User: The target is a CatB-related O-acetyltransferase from Diplocloster agilis: MAVIIGNDVWIGDGAQIIGGHKIGDGAIVAAGAVVTKDVLPYSIVGGVPAKIIRFRFEKDDINYLMQLKWWDKDREWIEKHAAYFENIKLLRQYTNL
The starting antibody Fv is: VH: EVKLVESGGGLVKPGGSLKLSCTASGITSNDQPTSWVRQIPEKRLEWVASIFFDGETYYPDSVKGRFTISRDNVRNILYLQMSSLRSEDTALYYCARGRDLEYWGQGTLVTVSS VL: DIVMTQAAFSNPVTLGTSASISCRSTKSLIYYQNYTDLYWYLQKPGQSPQLLIYQLSDRESGVPDRFSSSGSGTDFTLRISRVEAEDVGVYYCAQIYNDRYTFGGGTKLEIK

Modelled complex:
């Protein structure tokens, strides 16, 4: 029962991931959530059992981020383009639950 | 266990206003979005408003500027303030919870007629 | 801008046989390789809608495995094997695009 965690994933305090599931790139698992199914890329999931609350970005932006794979870029590239990753409001709200 | 009960529907004249309420029980957190969906007498379902955990709201063009969704997270009440009502707003208004609209109330009827 | 289209009536079916309900969207509902933004709801006579299928093919809790859904990016089918009398109602397809919902017009399942 292997858990596979993608890149750019945030997992809130006390979250549980039931084995055999993938946490997609860019996903946020809210605090206290119990994940019982694969988590889609760039989704925000919460609750027991965890369900999608919303997606972090619009459909086309998610498609772009999945192609970009910023986590594979070198440090200089990342520092120059950091503004793309500033959706701190949503991130703070879910990760601090 | 989740139960949603709508109220506040009734008869109103064109141009009038009405405020609907939806009381939720059996919910364990306020992180799920909640929505209003109406059913037009011709059996058509039409989404009319959603509100998310962070207070962001969404509306279709057909009601934008006339309808306002809001909530009271302490009392677990969802509201729909409707203004500038038109005959085509006549419908059964459902409260629904969850992004996938997993839970629905029984609806409250709004009739807009002279 | 997405329009979801359904026929208003299915072909009447005999109890215990299979039924199929079609839905078409004007735009692809595929975001990336494993996600299709398609949903099915059932409204039984005198009741509120209930979620049957989410994300193209996943059954909501309590939904019998005789309900299944499949499709390509714009053409979708809900299949009901071994139709029972309690399956009578109106079936709606729907999609969520950037937090906005669009429903099909509904297809009424009729029993011969």
């Amino acid at each position: 029962m292997a858990v596979i965690i993608g890149n750019d994933v945030w997992i809130g305090d006390g979250a549980q991931i039931i084995g055999g599931h993938k946490i997609g790139d860019g996903a946020i698992v809210a605090a206290g959530a119990v994940v019982t199914k694969d988590v889609l890329p760039y989704s925000i999931v919460g609750g027991v059992p965890a369900k999608i609350i919303r997606f972090r970005f619009e459909k086309d932006d998610i498609n772009y981020l999945m192609q970009l794979k910023w986590w594979d870029k070198d440090r200089e590239w990342i520092e120059k383009h950091a503004a793309y990753f500033e959706n701190i409001k949503l991130l703070r709200q879910y990760t601090n639950l | 266990e989740v139960k949603l009960v709508e109220s506040g529907g009734g008869l109103v004249k064109p141009g009038g206003s009405l405020k609907l309420s939806c009381t939720a029980s059996g919910i364990t957190s306020n992180d799920q979005p909640t929505s209003w969906v109406r059913q037009i007498p011709e059996k058509r379902l039409e989404w009319v408003a959603s509100i998310f955990f962070d207070g962001e709201t969404y509306y279709p063009d057909s009601v934008k500027g006339r309808f306002t969704i809001s909530r009271d997270n302490v009392r677990n009440i969802l509201y729909l303030q409707m203004s500038s009502l038109r005959s085509e707003d006549t419908a059964l208004y459902y409260c629904a919870r969850g992004r996938d609209l997993e839970y629905w109330g029984q609806g409250t009827l709004v009739t807009v007629s002279s | 801008d997405i329009v979801m289209t359904q026929a208003a009536f299915s072909n009447p079916v005999t109890l215990g046989t299979s039924a199929s309900i079609s839905c078409r969207s004007t735009k692809s509902l595929i975001y990336y390789q494993n996600y299709t933004d398609l949903y099915w709801y059932l409204q039984k006579p005198g009741q509120s809608p209930q979620l049957l299928i989410y994300q193209l093919s996943d059954r909501e809790s309590g939904v019998p495995d005789r309900f299944s859904s499949s499709g390509s990016g714009t053409d979708f089918t809900l299949r009901i094997s071994r139709v029972e009398a309690e399956d009578v109602g109106v079936y709606y397809c729907a999609q969520i695009y950037n937090d906005r919902y669009t429903f099909g017009g509904g297809t009424k399942l009729e029993i011969k």
Where is the site?

Reply: It spans the target's strand residues K51 to F55, loop residues including K37, L40, P41 and E58, and a helical stretch from K59 to M66. Antibody residues carry HC or LC for heavy or light chain, numbered sequentially along each; unprefixed residues are the target's. All structures and binding effects here are computed, not measured. Each mutant is compared with the template, the best design so far.

User: What does HC F53→Y/D54→E do?

Reply: It is predicted to be tolerated. In CDR-H2, HC Y53 gives up the phenylalanine's contacts with I53, R54 and Y94, and the longer glutamate loses the salt bridge to R54. A new bridge from LC D37 to K59 may compensate.

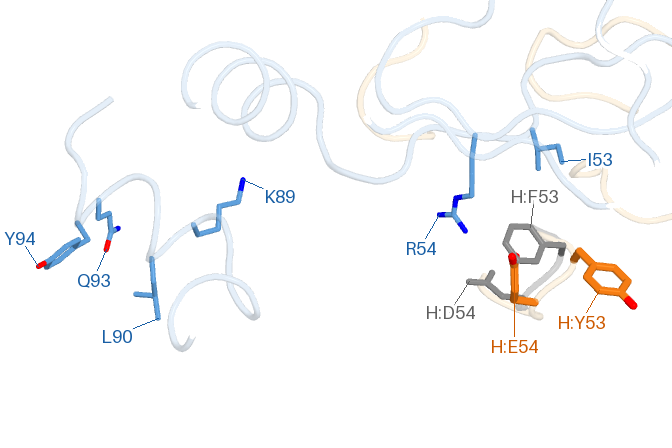
HC F53→Y/D54→E near I53, R54 and Y94, with old side chains gray, new ones orange and target residues blue. Each close-up shows one of several predicted models, with close polar atoms joined by dashes; only those that persist from model to model count as bonds in the text.

User: And HC D31→W/P33→D, in CDR-H1?

Reply: This is a predicted loss. Tryptophan keeps contact with I53, but aspartate only grazes that nonpolar side chain, which proline rested against. HC Y58 and LC D99 also lose their polar bonds to R54.

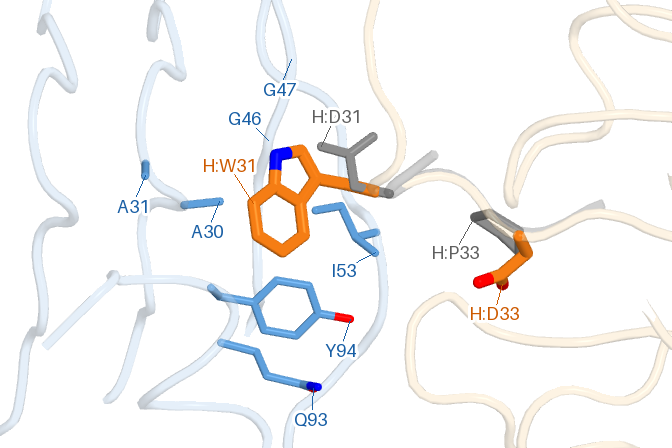
HC D31→W/P33→D with G46, G47 and I53.

User: HC F52→K/LC L29→E/LC Y31→T?

Reply: The modelled interaction gets far weaker, with no reliable placement of the antibody. The rings that lay against R54 and K59 are gone, and lysine beside R54 could be repelled, but the substitutions cannot be judged separately.

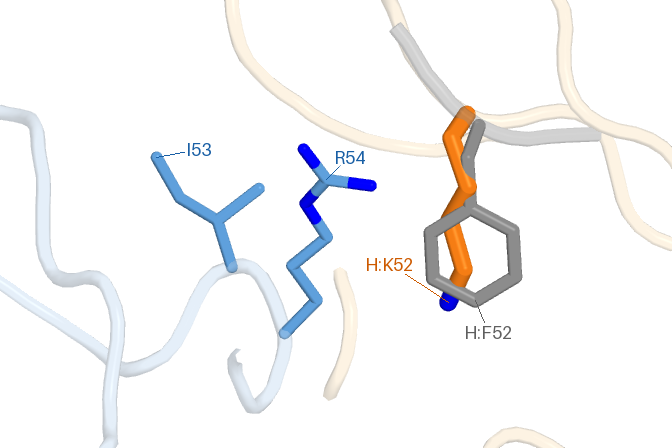
HC F52→K beside I53 and R54.

User: What about HC P33→I/LC Y31→W?

Reply: The pair is predicted to be harmless. In CDR-L1, the larger ring reaches beyond K59 to F55, I62 and M66 and hydrogen bonds to N63. Possibly offsetting this, isoleucine hardly meets I53, and other hydrogen bonds to R54 and K59 disappear.

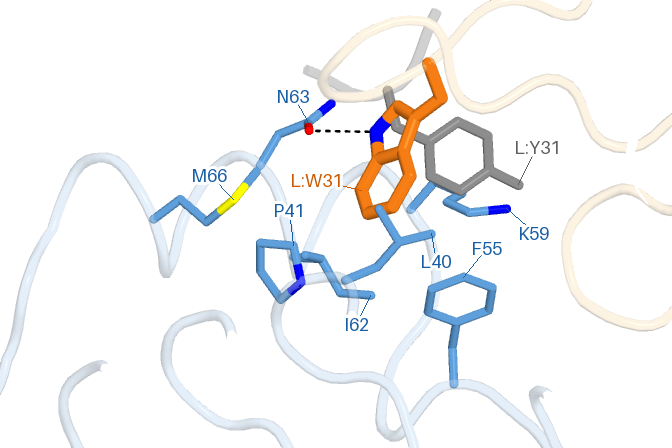
LC Y31→W among F55, K59, I62, N63 and M66.

User: HC F52→Y/HC E56→R/LC L56→G?

Reply: Predicted binding is about unchanged. Tyrosine preserves the ring against R54, and LC 56 has no lasting target contact either way. HC R56 replaces a salt bridge to R54 with a nearby like charge, so that bridge seems dispensable, perhaps because other acids remain.

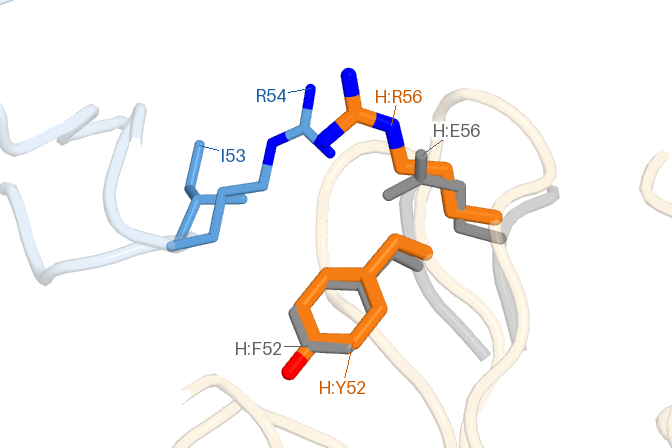
HC F52→Y/E56→R next to I53 and R54.

User: How does HC D31→T/F53→L fare?

Reply: It is predicted to be tolerated. Threonine only brushes I53. Leucine leaves I53 and R54 but keeps Y94 and adds a backbone hydrogen bond with Q93, apparently an even trade.

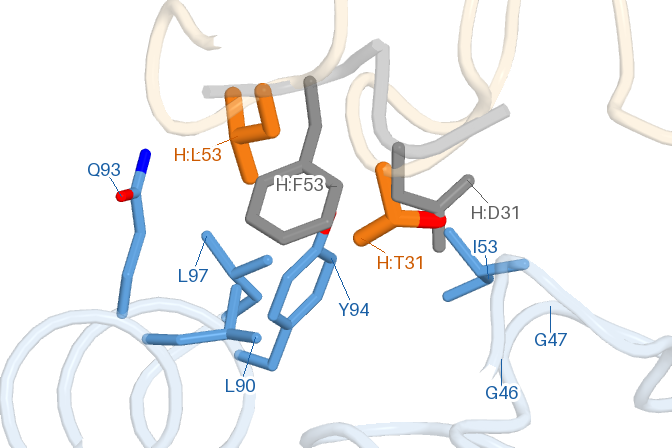
HC D31→T/F53→L near I53, Q93 and Y94.

User: HC P33→V/LC Y31→Q?

Reply: This is predicted to be very damaging. Valine loosens the contact with I53 and LC S28 loses a backbone hydrogen bond with K59, though glutamine still touches K59. These modest changes do not explain so large a drop. Since the mutant with isoleucine and tryptophan here holds level, the missing ring is a plausible suspect.

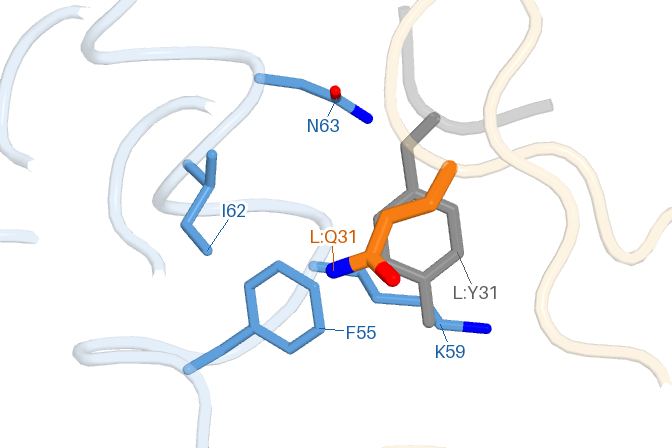
LC Y31→Q with F55, K59, I62 and N63.

User: And LC N98→R/D99→W, in CDR-L3?

Reply: It is predicted to diminish binding. Arginine gains a salt bridge to E58 but drops asparagine's hydrogen bond to the K59 backbone. Tryptophan lies against R54 without replacing aspartate's charge, and HC Y58 releases R54 too. The lost polar bonds probably outweigh the new one.

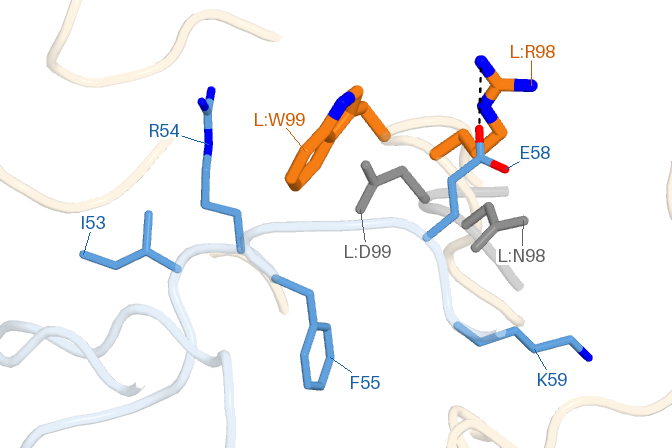
LC N98→R/D99→W beside R54, E58 and K59.

User: HC F53→W/LC Y54→L/LC D99→A?

Reply: A large predicted loss follows, and the complex has no dependable arrangement. Leucine cannot make the framework tyrosine's hydrogen bond to K37, nor alanine the salt bridge to R54. Tryptophan's own effect is unknown.

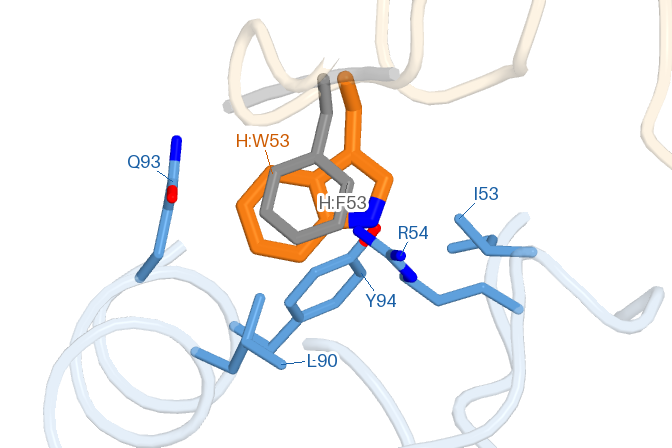
HC F53→W near I53, R54 and Y94, with the mutant laid onto the template's pose.

User: HC P33→E/R99→D?

Reply: This is predicted to be severely harmful, leaving no trustworthy binding geometry. In the template, the proline touches I53, and the CDR-H3 arginine lies along I52, I53 and F55. Acids likely suit this nonpolar patch poorly.

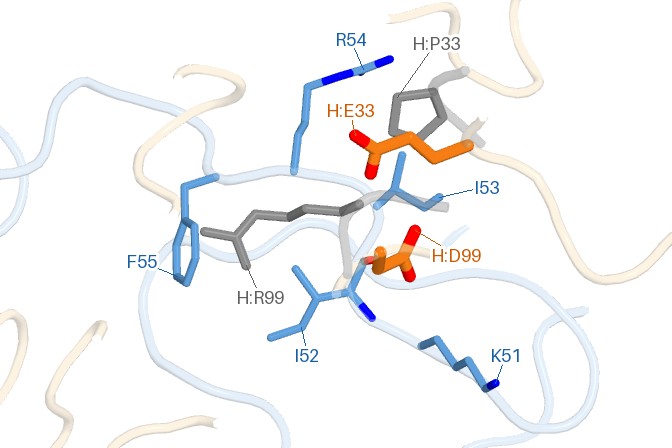
HC P33→E/R99→D by I52, I53 and F55.

User: What about LC Y35→L/E60→Y/N98→S?

Reply: The modelled interaction gets weaker. Leucine keeps L40 but loses F55, and the salt bridge from LC 60 to K51 goes. Serine hydrogen bonds to E58 instead of the K59 backbone. Which change matters most is unresolved.

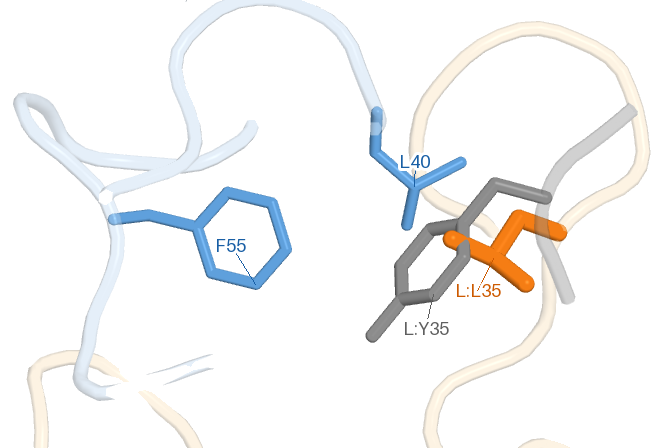
LC Y35→L with L40 and F55.

User: LC Y32→A/Y97→W?

Reply: The pair is predicted to be advantageous and becomes the template. Alanine keeps P41, adds M66 and makes a backbone hydrogen bond with N63, perhaps because a small side chain lets CDR-L1 settle closer. Tryptophan lies against K59 as tyrosine did. LC Y35 shifts from F55 to P41 and LC Q55 meets L40, while HC E102 loses its bridge to K51.

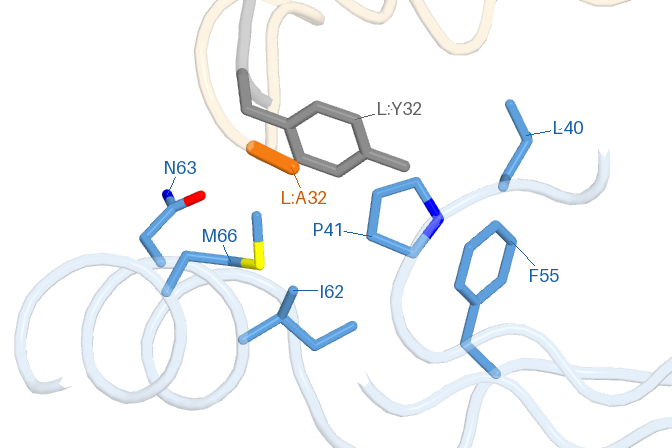
LC Y32→A near P41, N63 and M66.

User: And LC Q55→I/E60→Q, in CDR-L2?

Reply: It is predicted to be harmless. Isoleucine touches L40 as glutamine did. Neutralizing LC E60 removes its salt bridge to K51, which therefore appears to contribute little.

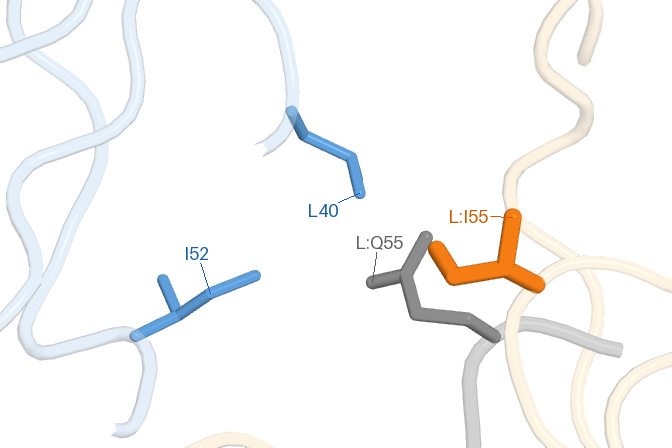
LC Q55→I beside L40 and I52.

User: HC F52→Y/HC F53→D/LC W97→Y?

Reply: The modelled interaction stays about level. HC Y52 keeps R54, while aspartate abandons the contacts with I53 and R54. The restored LC Y97 touches K59 and hydrogen bonds to D60, suggesting that either ring serves there.

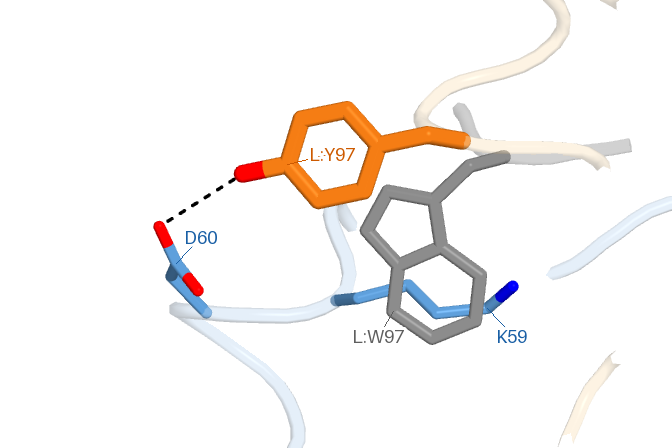
LC W97→Y with K59 and D60.

User: HC Q32→Y/F52→Y/R99→F?

Reply: This is a predicted gain, and all three substitutions enter the template. Where glutamine only skimmed the surface, HC Y32 covers K51, I52 and I53 and hydrogen bonds to the G46 backbone. HC F99 keeps I52 and F55 and exchanges I53 for R54, while HC Y52 stays against R54. Uncharged rings plausibly suit this strand of nonpolar and basic residues, though no substitution is tested alone.

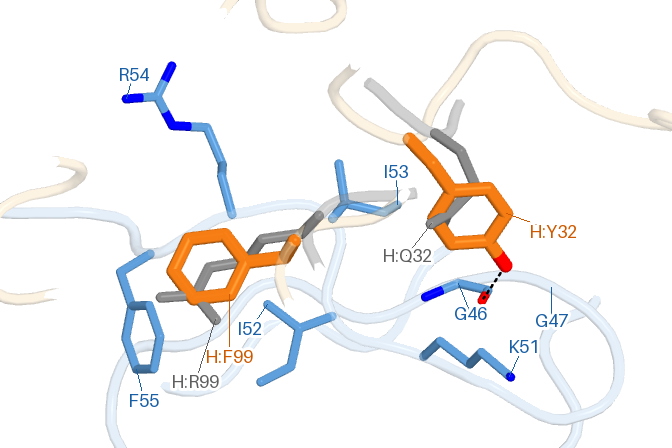
HC Q32→Y/R99→F along G46 and K51 to F55.

User: HC Y32→H/LC Y35→F?

Reply: Both together are predicted to be tolerated, so the template stays. Histidine loses I52 but hydrogen bonds to the backbones of G46 and K51. Phenylalanine retains L40 and P41, so the tyrosine hydroxyl seems unnecessary.

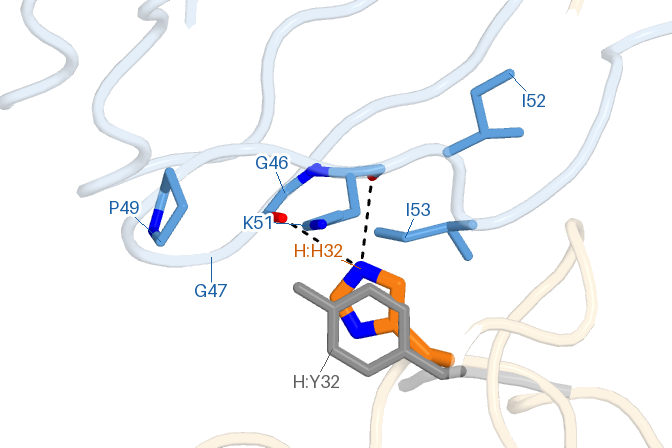
HC Y32→H near G46, K51, I52 and I53.

User: Which design is best overall?

Reply: The one carrying HC Q32→Y/F52→Y/R99→F and LC Y32→A/Y97→W. It is predicted to bind better than the start, with moderate confidence in the interface: VH: EVKLVESGGGLVKPGGSLKLSCTASGITSNDYPTSWVRQIPEKRLEWVASIYFDGETYYPDSVKGRFTISRDNVRNILYLQMSSLRSEDTALYYCARGFDLEYWGQGTLVTVSS VL: DIVMTQAAFSNPVTLGTSASISCRSTKSLIYAQNYTDLYWYLQKPGQSPQLLIYQLSDRESGVPDRFSSSGSGTDFTLRISRVEAEDVGVYYCAQIWNDRYTFGGGTKLEIK

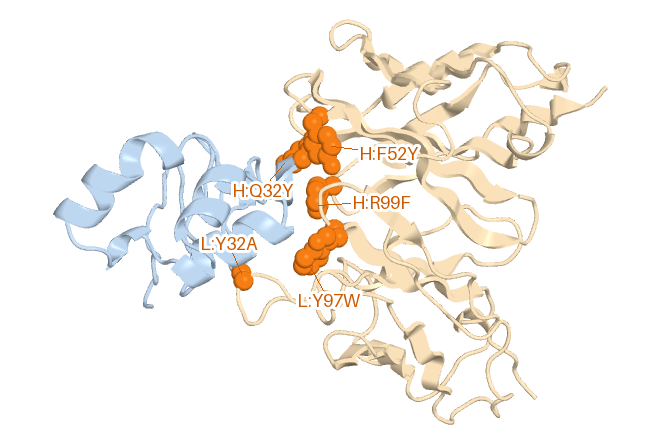
The final complex, with the target pale blue, the antibody pale orange and side chains that differ from the start as orange spheres.

User: What does this target want from a binder?

Reply: The predictions favor rings along the K51 to F55 strand: tyrosine or histidine at HC 32, phenylalanine at HC 99, and phenylalanine or tyrosine at HC 52. R54 also draws acidic partners. The bridges from HC D54 and HC E56 each seem expendable, whereas both mutants replacing LC D99 lose ground.

Around K59 and the neighbouring loop, they favor aromatics at LC 31, LC 35 and LC 97, a small residue at LC 32, and LC N98 for its bond to the target backbone. HC 53 accepts varied side chains, and salt bridges to K51 look optional.

Acids at HC 33 or HC 99, lysine at HC 52, and removal of the ring at LC 31, LC 35 or LC 54 appear only in mutants with predicted losses. They are best avoided, although each comes with other substitutions, so individual blame remains an inference.